The target was a glyoxalase/fosfomycin resistance/dioxygenase domain-containing protein: MEPTIYLFFKGNCFEAMTRYAEVLGGEIGGVFRNGDAPDPESRMPGGDDLVMNMAMTLGRAMIMASDVPAEMYSKPAGFRVSIAPSSREDFDRIHDALAEDAQSVEMAPGETFWAERFAMFTDRYGTPWMLNFEGDKGSA

The starting design was a 76-residue minibinder: GEKMYKIYVSPEEKVELSEKKFKEFVEIGKKGSAAAFFELADLFKKLFPGLSDFEAASGANYMWFRAAAELKKERQ

The predicted pose of the binder on its target:
Amino acid sequence: MEPTIYLFFKGNCFEAMTRYAEVLGGEIGGVFRNGDAPDPESRMPGGDDLVMNMAMTLGRAMIMASDVPAEMYSKPAGFRVSIAPSSREDFDRIHDALAEDAQSVEMAPGETFWAERFAMFTDRYGTPWMLNFEGDKGSA
Amino acid sequence: GEKMYKIYVSPEEKVELSEKKFKEFVEIGKKGSAAAFFELADLFKKLFPGLSDFEAASGANYMWFRAAAELKKERQ
């Protein structure tokens, strides 16, 4: 069985999830926006583009996400979404795409004792990433 | 007669809550925590067993937005 990640966003869920699918090769499975409710009087204040729920598959994993009221939002903390790029070139492509305008960079791309390239950053949408290309350091 | 609240849980699916259940769910949403969000999703699944996880989460988020609106009114 695979764990499911549930992400909360403060108004930019669709942009974030679409970007992640594009960069990481995921597939958007479902999107329910506030404006998709057929009855306008059933819609919440805050705009038709707010994502009430959204799902993406990424490999065997599913990621679900939504926009939430600002009063209920908390910055994600205490975990990382870890990606293991298959090559240095793939690492750099993913890093450059996801780290653009990052909120913070916890570890800039570099070599560690376990990885040829490793990075940790919180992207512009608040998602905390870890990129780990072990290269020859991971081979048995 | 009791007022019913229509809640879309996807573009194609809706559920209806009695006014009593709607108010009960709003009070849970006012807790504002992720735990309250998933408590609401569980309650949607229990009350409407045919809902998918996606639909139940949509309902929970709807109730979070309704609770936020109620909290804003209470500050005024």
């Amino acid at each position: 069985m695979e764990p499911t990640i549930y992400l909360f966003f403060k108004g930019n869920c669709f942009e974030a999830m679409t970007r992640y699918a594009e960069v990481l090769g995921g597939e958007i499975g479902g999107v329910f926006r506030n404006g998709d409710a057929p009855d306008p009087e059933s819609r919440m204040p805050g705009g038709d583009d707010l994502v009430m729920n959204m799902a993406m598959t990424l490999g065997r994993a599913m990621i679900m996400a939504s926009d939430v009221p600002a009063e209920m939002y908390s910055k994600p903390a205490g975990f990382r979404v870890s990606i293991a790029p298959s090559s240095r070139e793939d690492f750099d492509r993913i890093h450059d795409a996801l780290a653009e305008d990052a909120q913070s960079v916890e570890m800039a791309p570099g070599e560690t004792f376990w990885a040829e390239r490793f990075a940790m950053f919180t992207d512009r949408y608040g998602t905390p990433w870890m990129l780990n290309f072990e290269g020859d350091k991971g081979s048995a | 007669g009791e007022k019913m609240y229509k809640i879309y849980v996807s573009p194609e699916e809706k559920v209806e809550l009695s006014e009593k259940k709607f108010k009960e769910f709003v009070e849970i949403g006012k807790k504002g925590s992720a735990a309250a969000f998933f408590e609401l999703a569980d309650l949607f699944k229990k009350l409407f067993p045919g809902l998918s996880d996606f639909e139940a989460a949509s309902g929970a988020n709807y109730m979070w937005f309704r609770a936020a609106a109620e909290l804003k009114k209470e500050r005024q």

The target site combined strand residues, including Y6, F8, F32, M52 and N53, with greasy loop residues such as M44, L50, V68 and P69. The binder covered it mainly with helix 3, helped by helix 2 and strand 1. All structures and binding changes here were predicted by a model, not measured. Each mutant was built from and compared with the baseline, the best design so far.

## Mutant 1

With S10G, F38A, S58I and F65M, predicted engagement with the target held about steady. In helix 2, A38 gave up contact with target Y6 and F8. In helix 3, M65 lost target D67 and V68, while I58 added target M52 and N53. Gains may have offset losses, and the starting design remained the baseline.

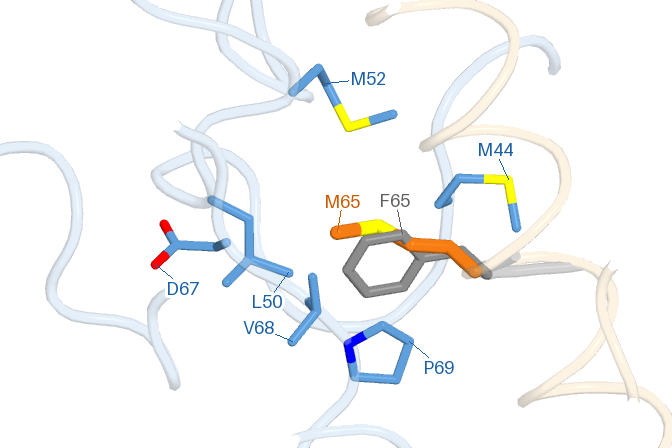
F65M, with the old side chain in gray, the new in orange, and target residues including M44, M52 and P69 in blue. Dashes in these pictures mark polar contacts in a single prediction; a bond that most other predictions lack is treated as absent in the text.

## Mutant 2

In the Y8E, F54R, A68G and K72Y mutant, predicted recognition was far poorer than in the baseline. No reliable pose emerged. Binder F54 had rested against target G30, F32 and A55, where a charged arginine plausibly fit badly, though the other edits also replaced contacting residues.

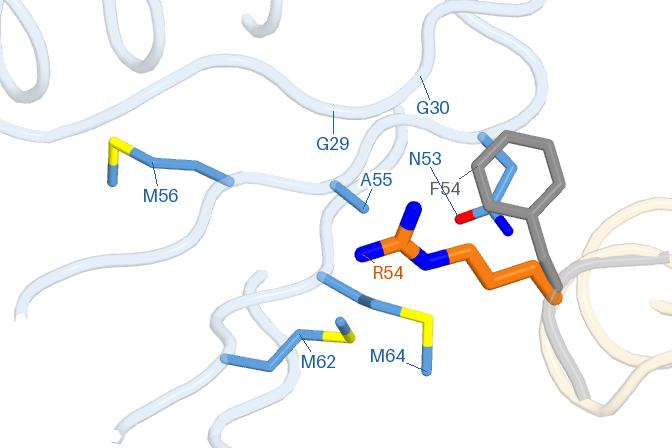
F54R, laid onto the baseline's pose, near target G30, N53 and A55.

## Mutant 3

Taking on G32M, F37L, A57F and W64F brought a predicted loss of binding. Binder F37, A57 and W64 had together covered target Y6 and F8. Resizing all three may have spoiled the fit around those rings, but the new pose was uncertain.

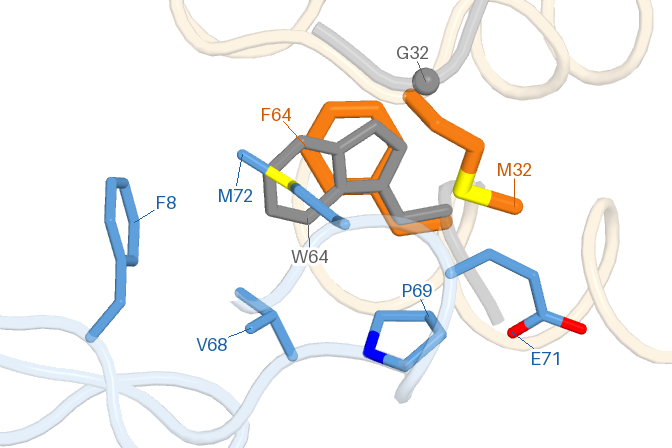
W64F and G32M near target F8, V68, P69 and M72.

## Mutant 4

Once the binder acquired D42E, the complex was predicted to be more stable, making this the new baseline. Neither acid at this helix 2 position made a lasting target contact. Binder F54 newly touched target M64, but the contacts offered no direct explanation.

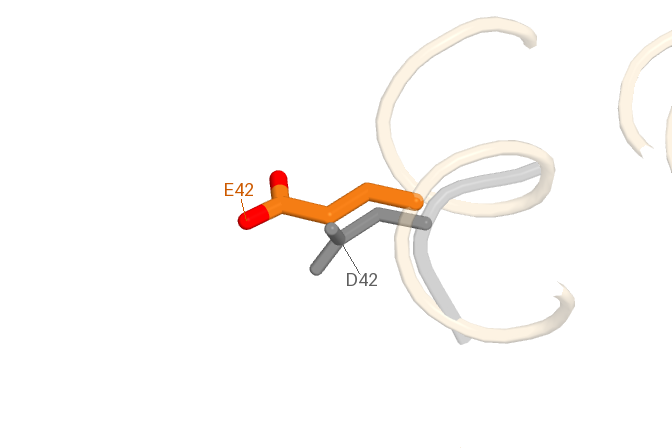
D42E, with no target residue close enough to draw.

## Mutant 5

Y62W left predicted affinity about where it was. The helix 3 tyrosine had touched target M44, and the larger tryptophan also reached target F32, N34, A37, S42, R43 and M52. A wider footprint alone was not enough, and the baseline stayed unchanged.

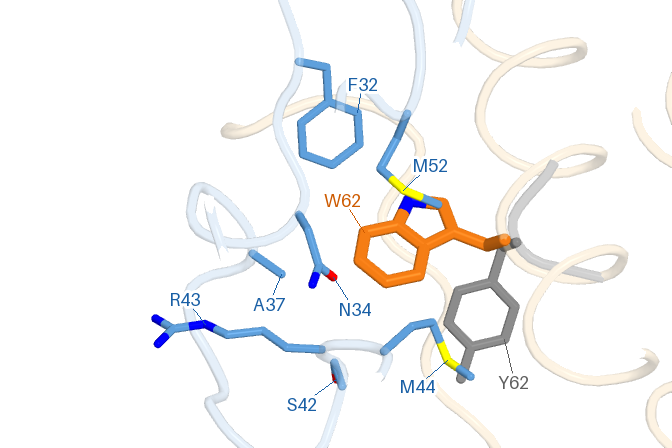
Y62W among target residues including F32, R43, M44 and M52.

## Mutant 6

With W64F, modelled engagement remained about level, so the baseline stood. The smaller ring on helix 3 lost target F8 but still lay against target V68, P69 and M72, suggesting that phenylalanine was sufficient for this hydrophobic patch.

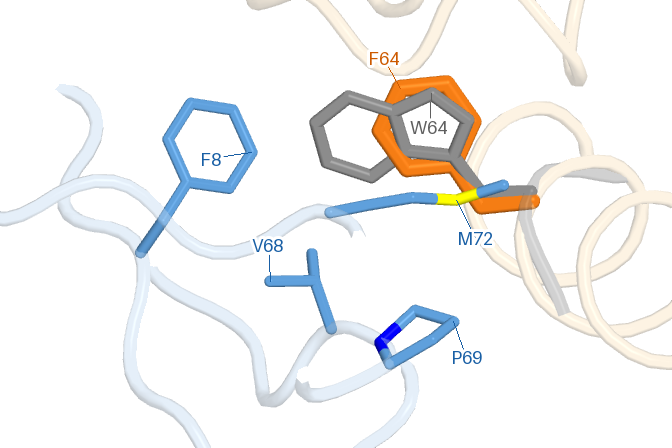
W64F beside target F8, V68, P69 and M72.

## Mutant 7

In the V9S mutant, computed recognition was poorer. Both residues only grazed target F32, so direct contacts explained little. Valine suits strands better than serine does, and the edit may have loosened the binder's first strand.

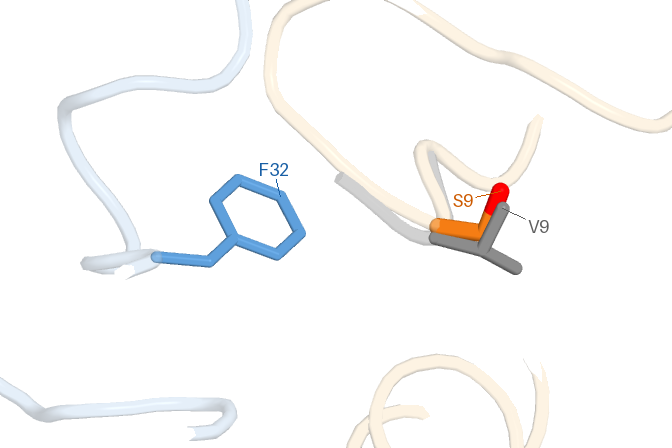
V9S near target F32.

## Mutant 8

Adding A34I, S58Y, N61I and F65M caused a large predicted loss of binding, with no dependable pose. Binder N61 had hydrogen-bonded to the backbone of target M52 and D67, which an isoleucine side chain cannot do. That was one plausible cause, as was crowding of target F32 by the bulky new Y58.

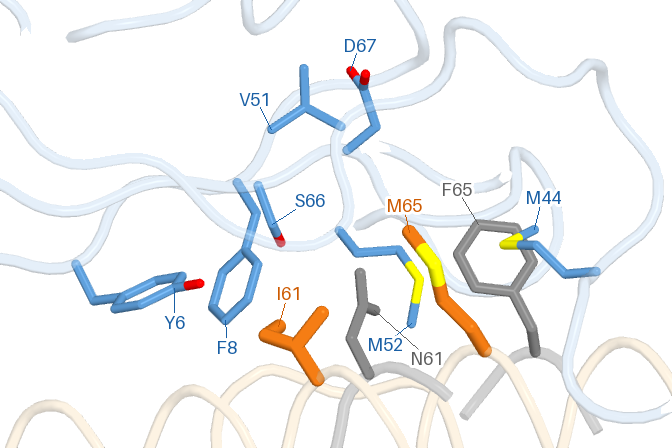
F65M and N61I near target M44, M52, S66 and D67.

## Mutant 9

With F37L, N61S, Y62F and F65Y in place, the complex was expected to be far less stable. The model could not settle on a placement. Serine may have been too short for binder N61's hydrogen bonds, and Y65 brought a hydroxyl to a greasy patch, but neither was tested alone.

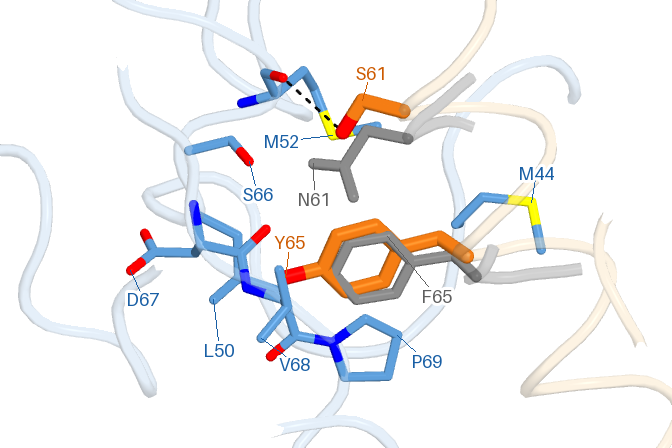
F65Y and N61S near target M44, L50, M52 and D67.

## Mutant 10

D53W, A57Q, N61L and F65L sharply weakened predicted affinity. Binder L61 still touched target M52 and D67 but lost the hydrogen bonds to their backbone, while L65 no longer reached target D67 or V68. These losses may have outweighed a new hydrogen bond from Q57 to target N53.

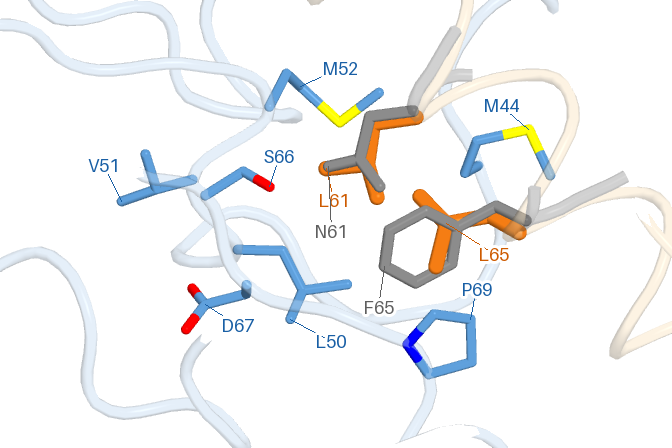
F65L and N61L beside target M44, M52, D67 and P69.

## Mutant 11

With F37Y alone, predicted engagement faded badly, leaving no trustworthy pose. This helix 2 phenylalanine had nestled against target Y6 and F8. Tyrosine adds only a hydroxyl, so the spot probably lacked either room or a hydrogen-bond partner for it.

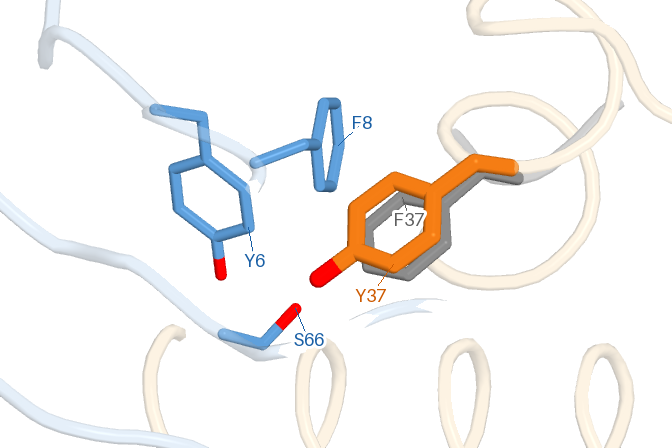
F37Y near target Y6, F8 and S66.

## Mutant 12

In the K14Y, A57T, Y62W and W64F mutant, predicted recognition improved, and all four edits joined D42E in the baseline. Binder T57 kept alanine's contact with target Y6 and added a hydrogen bond to target N53, which neighboring S58 now bonded too. W62 spread from target M44 to residues including F32 and M52, F64 held target V68, P69 and M72, and Y14 in strand 2 stayed off the interface.

Y62W and W64F had each been neutral alone. That made threonine, with both a methyl and a hydroxyl, an appealing explanation, though the combination may have been what mattered.

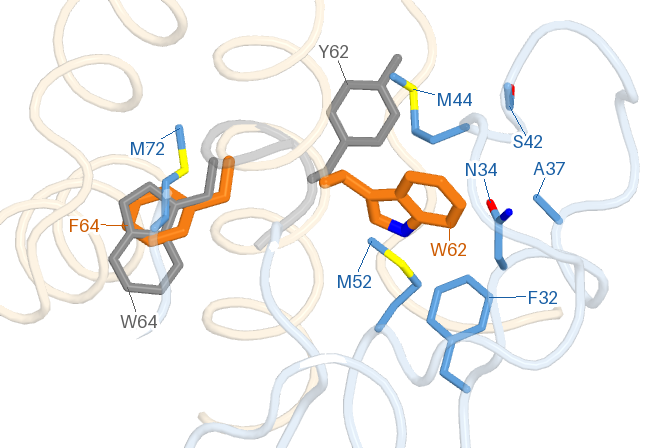
Y62W and W64F with target residues including F32, M44, M52 and M72.

## Mutant 13

Taking on F22Y produced essentially no change in predicted binding, and the edit was not kept. Neither ring on helix 1 made steady contact with the target. Binder S58 lost its hydrogen bond to target N53, suggesting that this bond was dispensable.

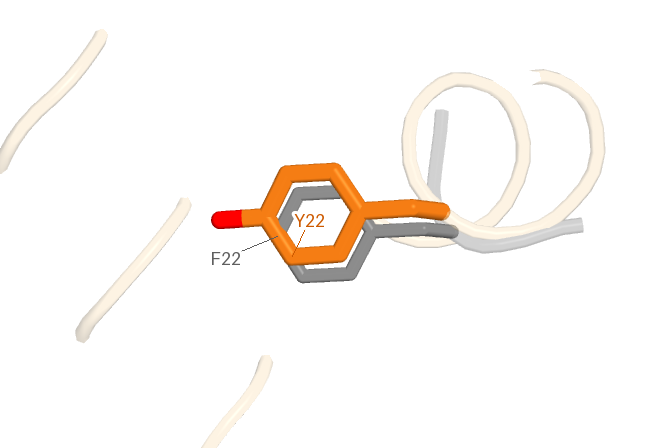
F22Y, with no target residue near enough to show.

## Mutant 14

After S10Q, P11S, F64Y and F65I, the modelled complex was far less stable and its pose unreliable. Binder P11 had leaned on target F32 and D36 from a loop, while F64 and F65 had shared target V68 and P69. Added polarity and a lost ring may have disrupted these patches.

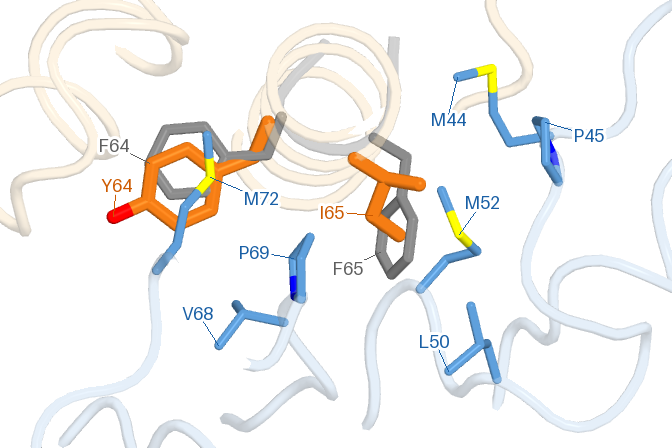
F65I and F64Y near target M44, V68, P69 and M72.

## Mutant 15

P11K, F54Y, F65I and A68L greatly reduced computed affinity. Without a credible pose, the cause stayed open. The hydroxyl of Y54 may have been unwelcome against the target's strands, and leucine may have been too large where binder A68 had met target P69 and M72.

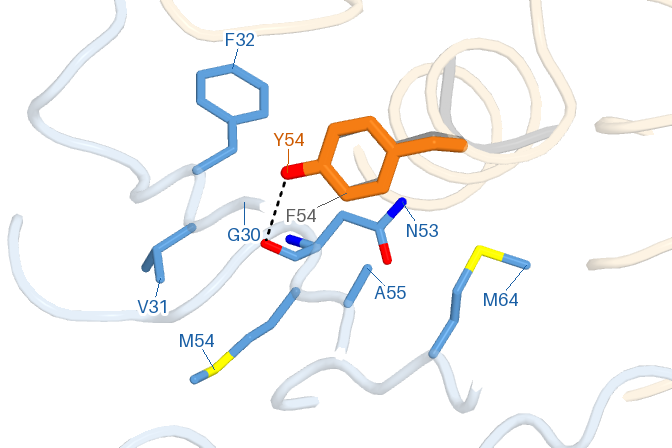
F54Y near target G30, F32, N53 and A55.

## Mutant 16

With A35S, expected engagement stayed about the same, and the edit was left behind. Neither small side chain on helix 2 touched the target consistently, which probably explained the tolerance.

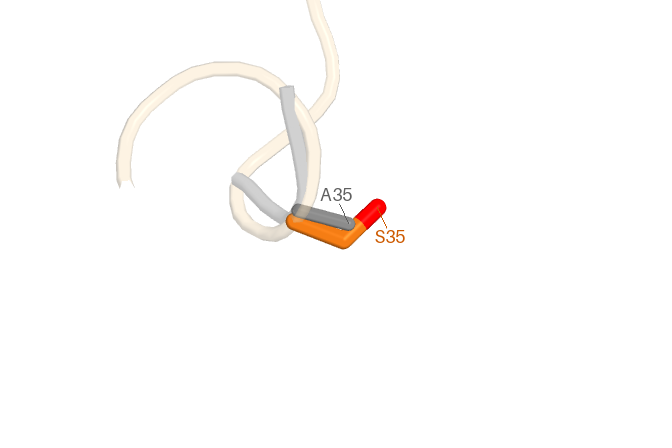
A35S, with no target residue within drawing range.

## Mutant 17

In the S10F, F54W, F65W and R66E mutant, predicted recognition was much poorer. The contacts did not readily explain it. Binder W54 traded target M54 and A55 for V31 and M64, W65 kept its partners and added a hydrogen bond to target D67's backbone, and E66 still touched target M44. Strain from the larger rings or the reversed charge could have contributed.

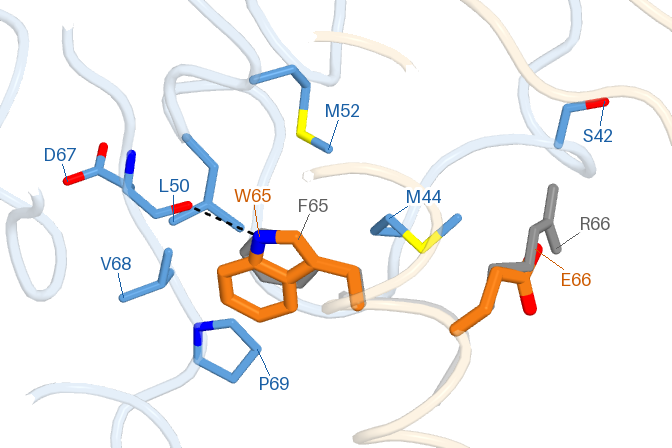
F65W and R66E beside target S42, M44, M52 and D67.

## Mutant 18

Introducing Y8V, F54D, S58P and F65A led to a steep predicted loss of binding and no convincing pose. Three aromatic contact residues disappeared at once, including binder Y8, which had covered target F32 and the A37 to D39 loop. Proline may also have distorted helix 3.

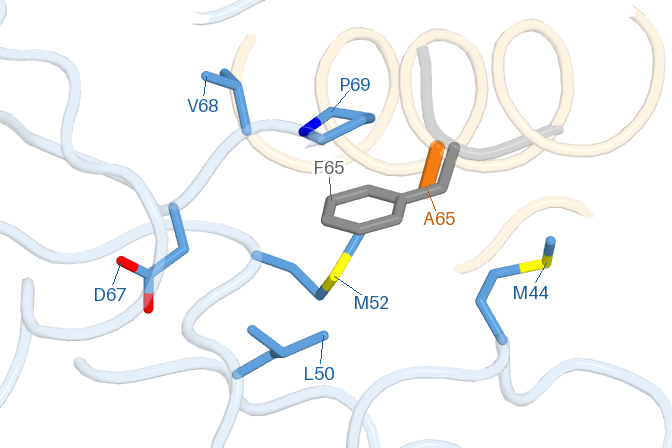
F65A, laid onto the baseline's pose, near target M44, L50, M52 and V68.

## Mutant 19

Once the binder acquired K21Q, K31E, S33D and L71I, the complex was predicted to be more stable, and all four were kept. The first three, in helix 1 and the following loop, made no regular target contact, and I71 only brushed target M72, as leucine had. The binder became more negative, but its contacts did not explain the gain.

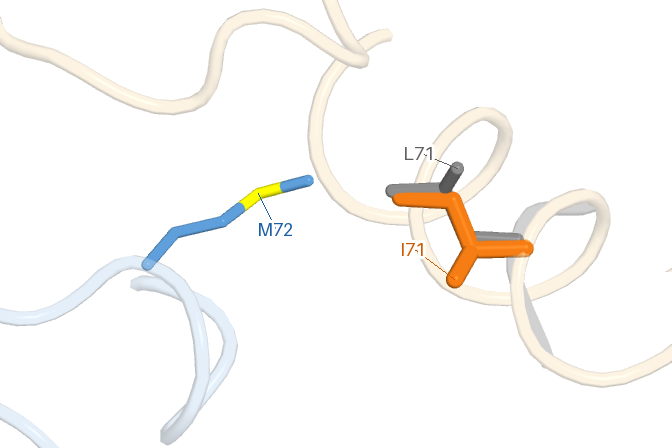
L71I near target M72.

## The resulting design

Mutant 19 was the best overall, with predicted binding far better than the start's. It carried K14Y, Q21 in place of K21, K31E, S33D, D42E, A57T, Y62W, W64F and L71I.

Its sequence was: GEKMYKIYVSPEEYVELSEKQFKEFVEIGKEGDAAAFFELAELFKKLFPGLSDFEATSGANWMFFRAAAEIKKERQ

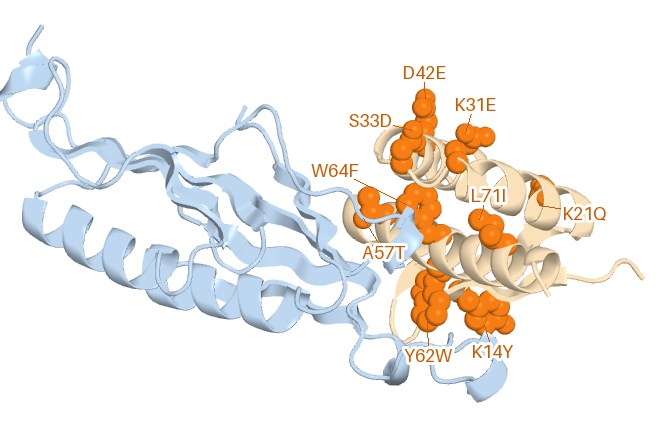
The final complex, with the target in pale blue, the binder in pale orange, and side chains changed from the start as orange spheres.

## What this target wants

The predictions favored an aromatic face with a polar center. Binder F37 and F38 covered target Y6 and F8, F54 lay on the strands around target F32, and F65 met target M44, L50, M52 and V68. Among them, N61 hydrogen-bonded to the target backbone and the small hydroxyl residues T57 and S58 bonded to target N53, while binder Y8 and P11 held the edge.

There was some latitude: position 62 accepted tyrosine or tryptophan, position 64 accepted tryptophan or phenylalanine, and F38A, S58I and F65M were tolerated within one combination.

The clearest edits to avoid were F37Y and V9S, each unfavorable alone. Every mutant that replaced F54 or N61, or changed F65 to anything but methionine, was also predicted to bind far worse, though always alongside other edits. The predictions thus favored keeping those residues while exploring beyond the interface, where gains also appeared.